# Mutating a minibinder against a TIGR00153 family protein

The target was a TIGR00153 family protein from Gammaproteobacteria: MIGSDLLKVFASSPIKPLQQHMECVHDCAATLHDFIAAALQQDWDLAKIHLDQIIKLECAADDLKRDIRLHLPNSLFMPIARGDLLSLLTIQDKIAGKAKHISSLIWSRRMLIPKEIASDYAAFMNRSIDASEQAKQAIAKLDSLVSSGFRGKTVEVISSIIMALDNLERDTDKMHIAIRNLIHKIEKTLDPIDVIFLYKIIDWTAELADRAQHVGYRLESLLAQ

The starting design was a 63-residue minibinder: MRRRSSDGDTEELRLRLKIAARAIERIERKQRKDAAIGRTDPESQRELDEFLAIFRRIAAELD

Predicted starting complex, target first:
Amino acid sequence: MIGSDLLKVFASSPIKPLQQHMECVHDCAATLHDFIAAALQQDWDLAKIHLDQIIKLECAADDLKRDIRLHLPNSLFMPIARGDLLSLLTIQDKIAGKAKHISSLIWSRRMLIPKEIASDYAAFMNRSIDASEQAKQAIAKLDSLVSSGFRGKTVEVISSIIMALDNLERDTDKMHIAIRNLIHKIEKTLDPIDVIFLYKIIDWTAELADRAQHVGYRLESLLAQ
Amino acid sequence: MRRRSSDGDTEELRLRLKIAARAIERIERKQRKDAAIGRTDPESQRELDEFLAIFRRIAAELD
């Protein structure tokens, strides 16, 4: 009855399906915390359990995205244009896809993350997941923006949430640079193919954060219109 | 004949103008960071152009 439930949600609020999608996307990204912890312990059986959960959540998010695209009403609701909702949906979905790509690559290669960077990488991943949480909080406020008629106080609340994403961006940019510098110090002691994929997962972790932050920045477009 | 908006309409336009200006600054800052590492993102330019159009439209309404 997923399609029937989605139609009921659209009838009460056109924003609820977008918010449900973002919740699923964040749950997917948040599972990376437990996946990385297992991978750093080289517990590949436990890591597989978390990978399977990430894949399940990514599939659920993709199904929600497809259902939203098929069932979004053609009639216009004044607060948010159909194109803007679809744009946010697309950007949100890329977060879950990146979480799946990171975890799948680490597990399939049984990647050994060097001890020299392990705690820094765990912290970097967790801060990138924090960006996804902040994006979820911003999207969660979108319904109150519509119900308040775009009043300045509600806009200021959402703007402050988006400004917190700027602080997270600063943190993840610093962590990204710091980890790349740590890898550079040790890379000649590692197999060159392993180094290539180590840099790839570091860069993909930065992309996870960037995609989450992009949700908030795209939401800012709606506030300005 | 001049169309007169209420004070509430003018304040709403000013708030939207401030939001657009902040977004423009953020996107330009991101573009400078990308350029420093030889990276370009065509999506960021499209978004910048969008906010510039919003800013110009609101500024014209306030004149």
């Amino acid at each position: 009855m997923i399609g029937s439930d989605l139609l009921k949600v659209f009838a009460s609020s056109p924003i609820k399906p977008l918010q449900q999608h973002m919740e699923c996307v964040h749950d997917c990204a948040a599972t990376l915390h437990d996946f990385i912890a297992a991978a750093l312990q080289q517990d590949w059986d436990l890591a597989k359990i978390h990978l399977d959960q990430i894949i399940k959540l990514e599939c659920a998010a993709d199904d929600l995205k497809r259902d939203i695209r098929l069932h979004l009403p053609n009639s216009l609701f004044m607060p948010i244009a159909r194109g803007d909702l679809l744009s946010l949906l697309t950007i949100q979905d890329k977060i879950a896809g990146k979480a799946k790509h990171i975890s799948s690559l680490i597990w399939s290669r049984r990647m050994l993350i060097p001890k020299e960077i392990a705690s820094d990488y765990a912290a970097f991943m967790n801060r990138s997941i924090d960006a996804s949480e902040q994006a979820k909080q911003a999207i969660a406020k979108l319904d109150s923006l519509v119900s308040s008629g775009f009043r300045g106080k509600t806009v200021e609340v959402i703007s402050s949430i988006i400004m917190a994403l700027d602080n997270l961006e600063r943190d993840t940019d610093k962590m990204h640079i710091a980890i790349r510098n740590l890898i550079h110090k040790i890379e000649k002691t590692l197999d060159p193919i392993d180094v290539i994929f180590l840099y790839k997962i570091i860069d993909w972790t930065a992309e996870l954060a960037d995609r989450a932050q992009h949700v908030g920045y795209r939401l800012e477009s709606l506030l300005a219109q | 004949m001049r169309r007169r908006s209420s004070d509430g309409d003018t304040e709403e336009l000013r708030l939207r103008l401030k939001i657009a200006a902040r977004a423009i600054e953020r996107i330009e800052r991101k573009q400078r960071k990308d350029a420093a590492i030889g990276r370009t993102d065509p999506e960021s330019q499209r978004e910048l152009d969008e906010f510039l159009a919003i800013f110009r439209r609101i500024a014209a309404e306030l004149d």

Nothing here was measured at the bench, and every structure and effect on binding is a computed prediction.

1. The first variant, R22L/R57F, replaced an arginine on each binder helix. R22 had hydrogen-bonded to target S159 and formed a salt bridge with target E220, while R57 only grazed target Q225. The pair was predicted to weaken binding, and the starting sequence remained the working design. No reliable bound structure emerged. Losing the polar contacts of R22 may have hurt, but the mutations were not tested separately.

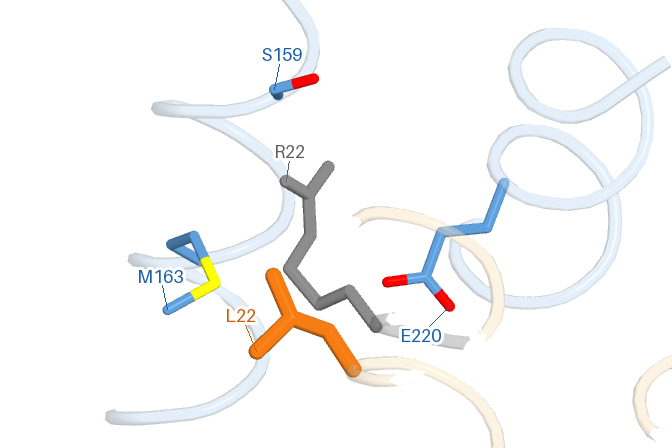
R22L beside target S159, M163 and E220, with the old side chain in gray, the new one in orange and target residues in blue. Each close-up shows one of several predicted models, with close polar atoms joined by dashes; the description keeps to bonds found in a majority of the models.

2. I37R put a charge on the binder's first helix, where isoleucine had made no consistent contact. It was predicted to be neutral and was not kept. The arginine only brushed target H176, probably too lightly to matter.

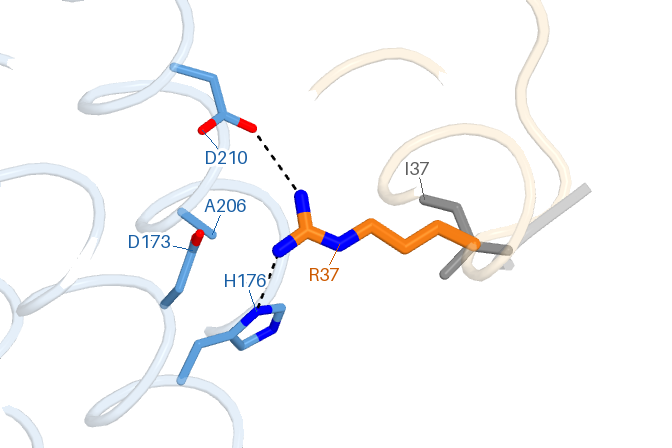
I37R near target D173, H176, A206 and D210, with the old binder laid onto the new pose.

3. E12Q/R16K changed the early part of that helix. E12 had no regular partner, while R16 lay against target A224 and Q225 and hydrogen-bonded to the latter's backbone. The calculation favored this variant, which became the working design. Q12 rested on target R151 and hydrogen-bonded to the backbone of target G152. K16 kept the arginine's contacts and also reached target L223 and the backbone of target F150. A better hold on this target loop may explain the gain, though neither mutation can be credited alone.

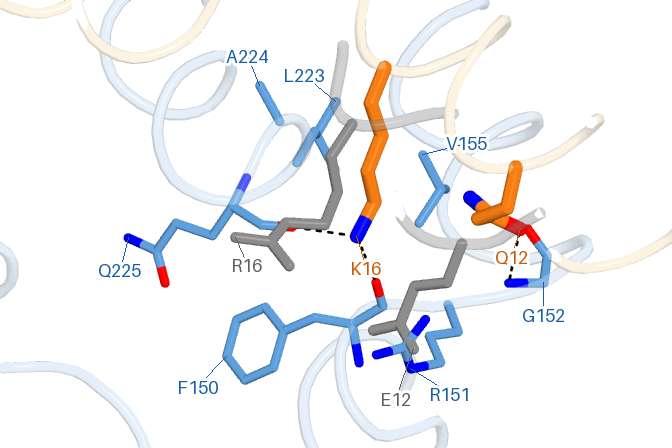
R16K and E12Q with target F150, R151, G152, V155 and L223 to Q225.

4. F51Y added a hydroxyl to a ring on the binder's second helix that sat against target E220 and S221. The modelled interaction got weaker. Tyrosine hydrogen-bonded to the backbones of target Y217 and S221, but target E220 lost both the ring's packing and its salt bridge with binder R22. The new bonds perhaps could not repay those losses and the cost of burying a polar group.

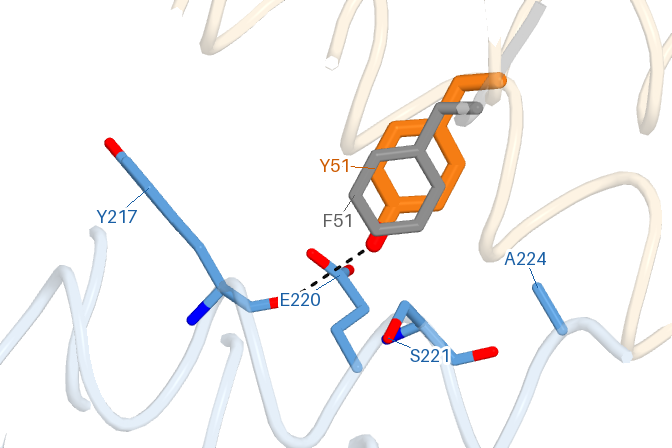
F51Y among target Y217, E220, S221 and A224.

5. F51H tried a smaller, polar ring in the same spot against target E220 and S221. It was computed to be unfavorable, so phenylalanine stayed. Histidine hydrogen-bonded to the backbone of target Y217 and still touched target S221, but no longer leaned on target E220. Taken with the tyrosine result, this suggested that nonpolar packing mattered more here than added hydrogen bonds.

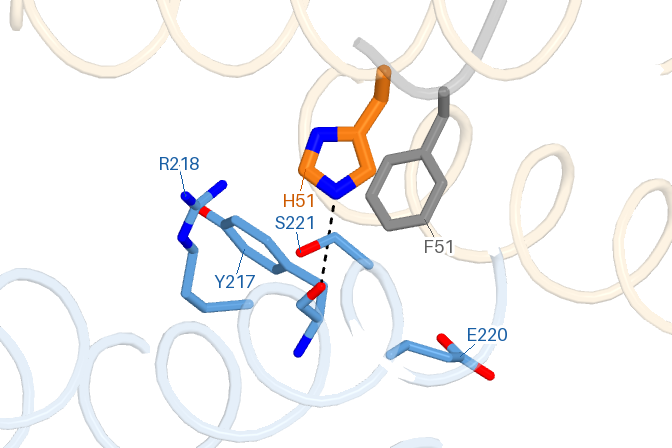
F51H among target Y217, R218, E220 and S221.

6. R26L removed a first-helix arginine that lay along target Y217 and paired with target E220. The calculation disfavored it. Leucine made contact with target D166 and Y217, and nearby binder residues gained interactions, but the salt bridge from position 26 was gone. A positive charge probably suited this acidic patch better.

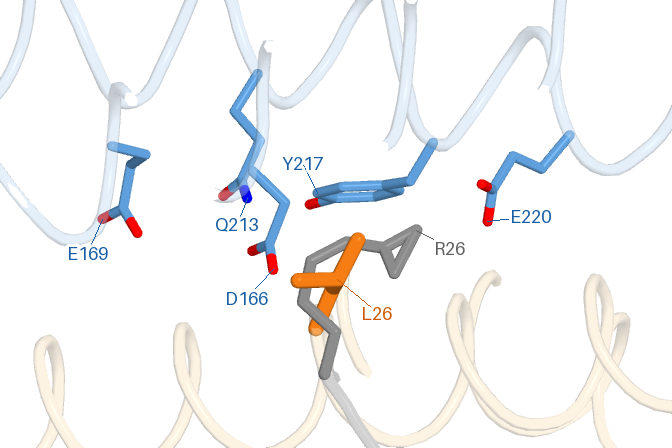
R26L with target D166, E169, Q213, Y217 and E220.

7. K16G/R57N altered two residues facing the target's C-terminus. K16 had contacted target L223 to Q225 and hydrogen-bonded to the backbones of target F150 and Q225, while R57 bonded to the backbone of target A224. The variant was predicted to be strongly deleterious, and it could not be placed on the target with confidence. Glycine removes the side chain and tends to destabilize helices, a plausible cause, although R57N may have contributed.

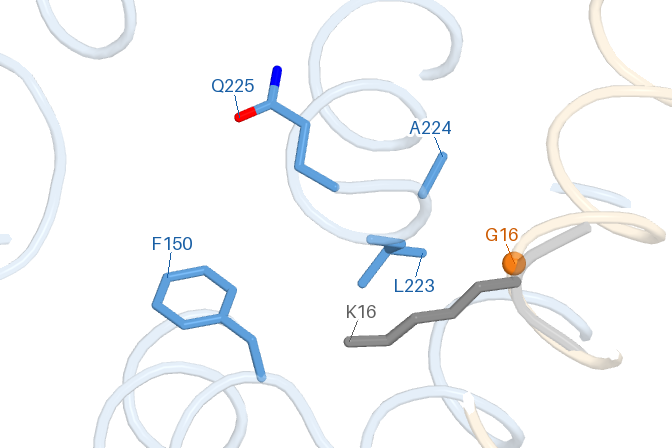
K16G with target F150, L223, A224 and Q225.

8. R22Q/I54F changed both helices. R22 had touched target S159 and M163 and formed salt bridges with target D166 and E220, while I54 sat against target S221 and A224. Binding was predicted to weaken. Q22 merely skimmed target I162, and F54 settled against target L223 and A224, which binder K16 ceased to contact. Lost charge pairing, crowding by the larger ring, or both could have been responsible.

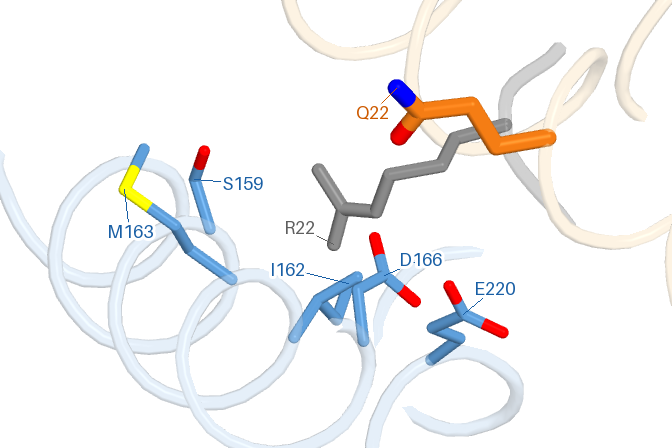
R22Q with target S159, I162, M163, D166 and E220.

9. A23V/K33R enlarged two first-helix residues. A23 had scarcely reached target E220, and K33 had formed a salt bridge with target D173. The pair was predicted to strengthen binding and was carried forward. The binder shifted, setting V23 against target Y217 and S221, while R33 lay along target E169 and D173 and paired with target E169 and D210. Fuller packing and arginine's wider reach among the acids may together have outweighed the contacts lost around binder L15.

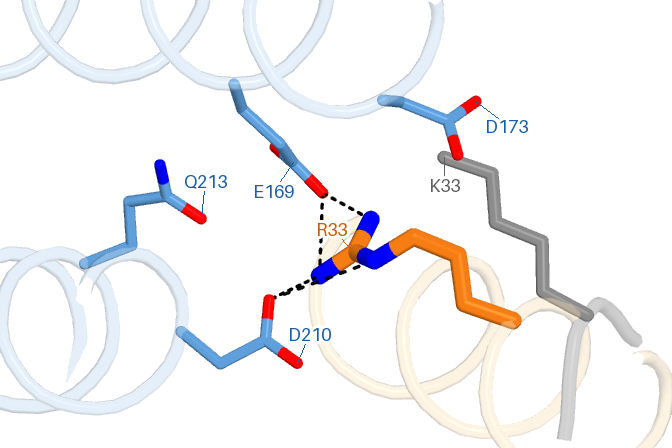
K33R with target E169, D173, D210 and Q213.

10. K16I/E47R removed one charge and reversed another. K16 had held target A224 and the backbone of target Q225. On the second helix, E47 had hydrogen-bonded to target H214 and Y217 and paired with target R218. The modelled interaction got much weaker, and no dependable pose was found. An arginine could repel target R218, and isoleucine cannot make lysine's hydrogen bond, so either mutation could have done harm.

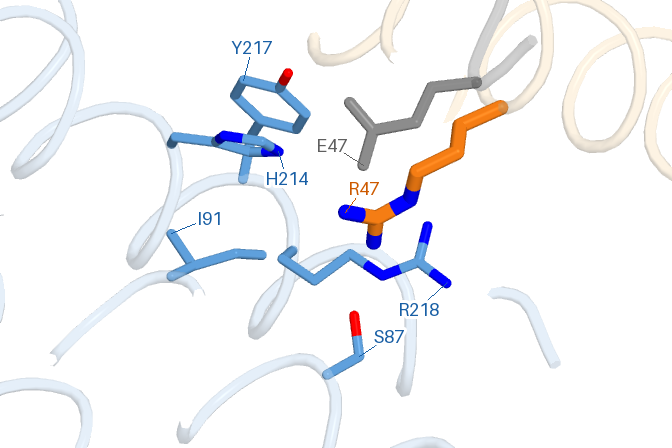
E47R near target S87, I91, H214, Y217 and R218, with the variant laid onto the earlier design's pose.

11. I54L reshaped a second-helix side chain that by now only grazed target A224 and Q225. It was computed to be favorable and joined the working design. Leucine touched the same residues just as lightly, so the contacts did not explain the gain. Its greater preference for helices is one possibility.

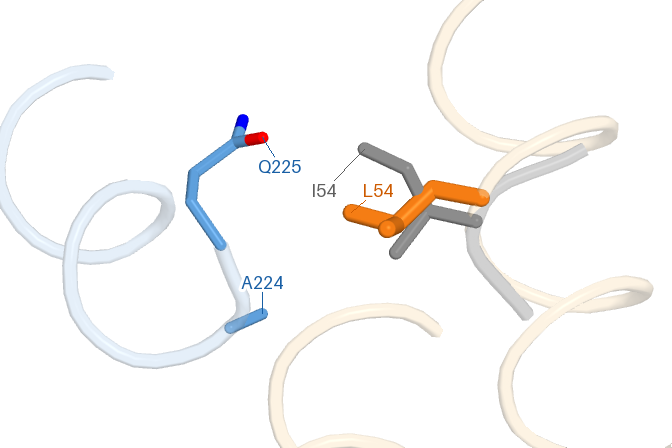
I54L beside target A224 and Q225.

12. Q12E/E28L restored the original glutamate at position 12 and removed another farther along the helix. Q12 had been in slight contact with target R151, and E28 had no lasting partner. The calculation strongly disfavored this variant, even though E12 formed a salt bridge with target R151. L28 remained unengaged, leaving the contacts with no clear explanation for the drop.

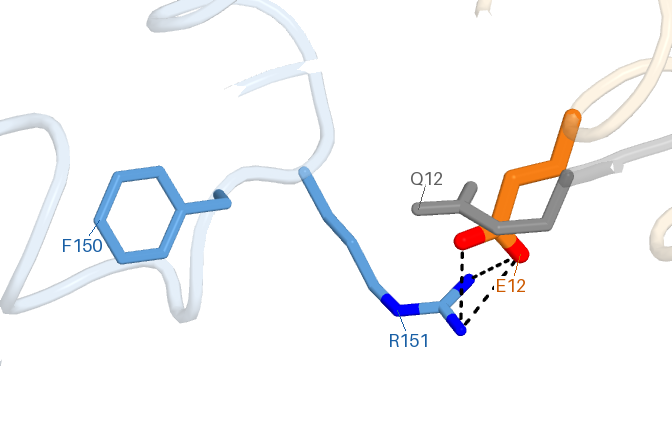
Q12E beside target F150 and R151.

13. I37R/E47N/I58R spanned both helices. I37 now rested on target H176, R180 and D203, E47 engaged target H214, Y217 and R218, and I58 just reached target A224. The combination was predicted to be beneficial and became the working design. In a shifted pose, R37 paired with target D173 and lay against target I177, N47 kept a hydrogen bond to target H214, and R58 bonded to the backbones of target A224 and Q225. The arginines plausibly secured opposite ends of the site. I37R alone had been neutral earlier, so any benefit from it probably depended on its new surroundings.

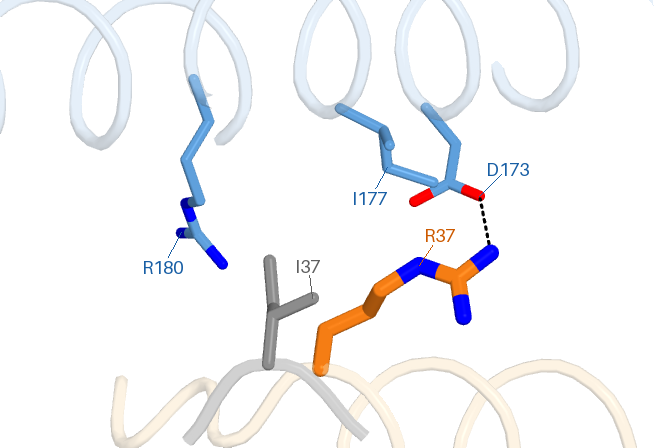
I37R near target D173, I177 and R180, with the old binder laid onto the new pose.

14. R26F put an aromatic ring in place of the arginine that touched target M163 and bridged target D166 and E220. It was predicted to weaken binding greatly, and the binder's placement became uncertain. As with leucine at this position, a nonpolar side chain apparently could not replace the charge pairing.

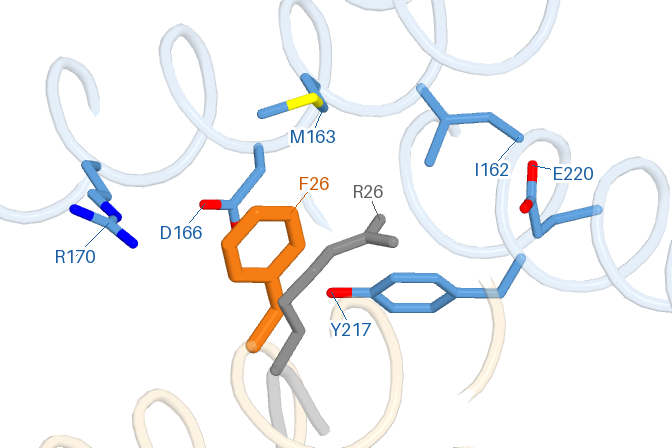
R26F with target I162, M163, D166, R170, Y217 and E220.

15. K30A/R58G trimmed a long basic side chain from each helix. K30 had formed salt bridges with target E169 and D210, and R58 had gripped target A224 and Q225. The pair was computed to be highly unfavorable and gave no trustworthy complex. Neither replacement could supply those side-chain bonds, which likely mattered, though the share due to each was unresolved.

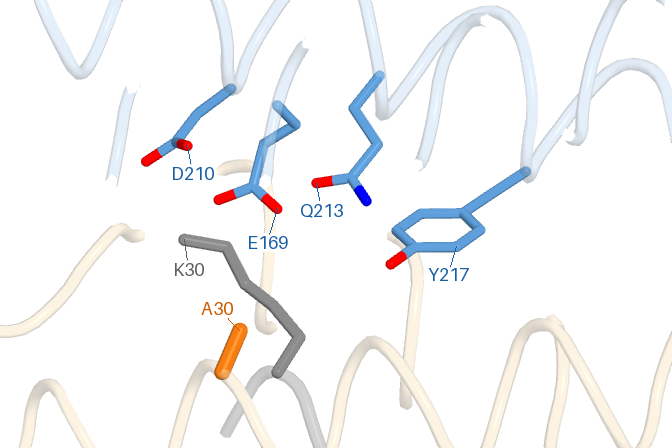
K30A near target E169, D210, Q213 and Y217, with the variant laid onto the earlier design's pose.

16. L15Q/R39K/S44D changed both helices and the loop between them. In that loop, R39 had paired with target D173 and D210. L15 had brushed target V155, and S44 had lightly met target D210, R211 and H214. The modelled interaction got far weaker. Q15 stayed marginal, K39 kept only the bridge to target D210, and D44 sat near the like charges of target E207 and D210. Binder N47 also lost its hydrogen bond to target H214. Repulsion and lost bonds probably added up.

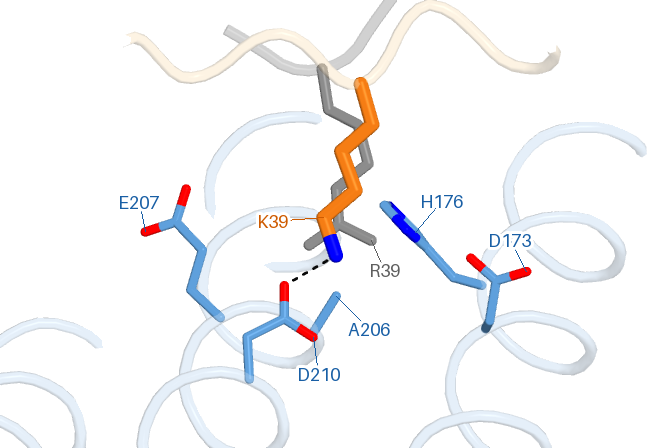
R39K with target D173, H176, A206, E207 and D210.

17. S44D alone replaced the serine at the edge of target D210, R211 and H214. It was predicted to be deleterious, though less so than the triple mutation. D44 paired with target R211 and pressed against target H214, but sat close to target E207, whose repulsion may have outweighed those gains. The milder result suggested that L15Q, R39K or both had added to the previous loss.

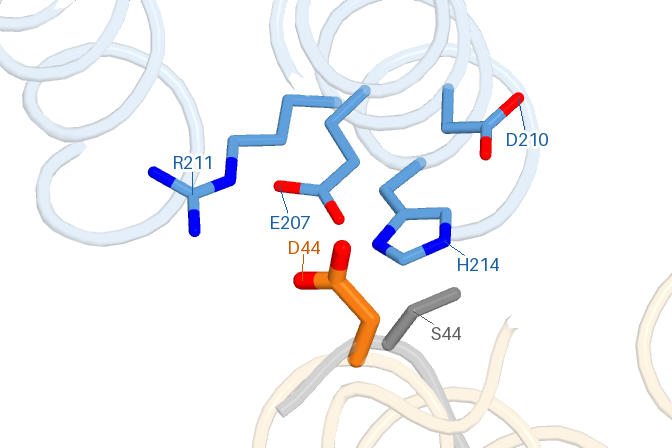
S44D with target E207, D210, R211 and H214.

18. R22M replaced an arginine that now made only glancing contact with target M163. The calculation disfavored it heavily. Methionine found no stable partner, but so small a contact change did not explain so large an effect. Longer-range attraction between arginine and the target's acids might have been involved.

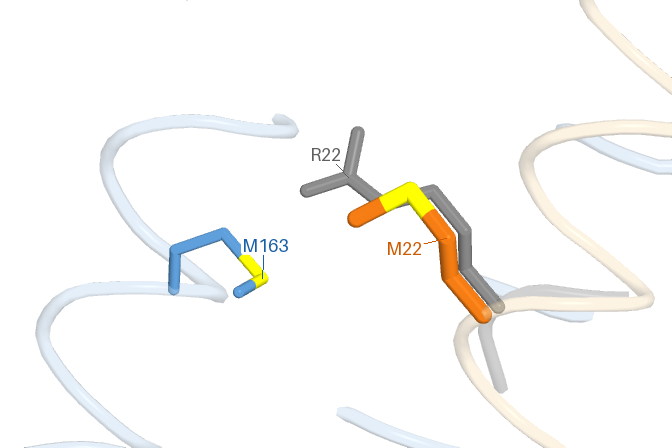
R22M beside target M163.

The best design was variant 13, which carried E12Q/R16K/A23V/K33R/I37R/E47N/I54L/I58R, had a confidently modelled interface and was predicted to bind far better than the start: MRRRSSDGDTEQLRLKLKIAARVIERIERKQRRDAARGRTDPESQRNLDEFLALFRRRAAELD

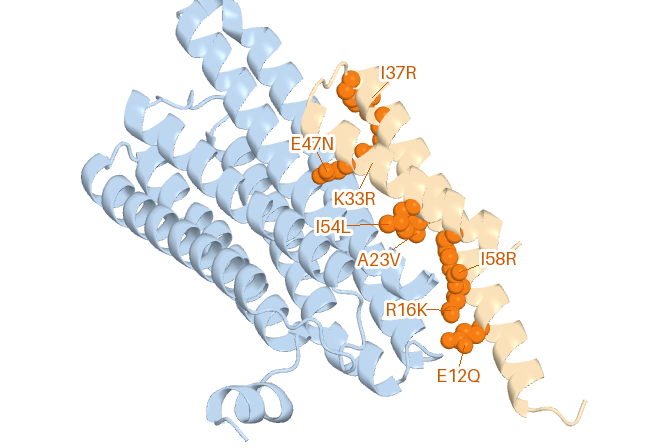
The final complex, with the target in pale blue, the binder in pale orange and the side chains that differ from the start as orange spheres.

The predictions favored a binder that met the target's acidic stretch with long, positive side chains. Binder R26 bridged target D166 and E220, while binder K30, R33, R37 and R39 served the cluster of target E169, D173 and D210. At the other end, binder K16 and R58 offered hydrogen bonds to the target's C-terminal backbone. Between them, nonpolar binder residues I19, V23, I27, L48, F51, L54 and F55 covered the target helix from H214 to L223. Binder N47 added a hydrogen bond to target H214, and binder E43 paired with target K94 and R211.

The predictions argued against uncharged replacements for binder R22 or R26, polar rings at position 51 and aspartate at position 44. Variants that stripped the basic side chains from binder positions 16, 30 or 58, or put arginine at 47, also fared badly, although those mutations were tested only in combination. A new salt bridge or hydrogen bond was not enough by itself to improve predicted binding.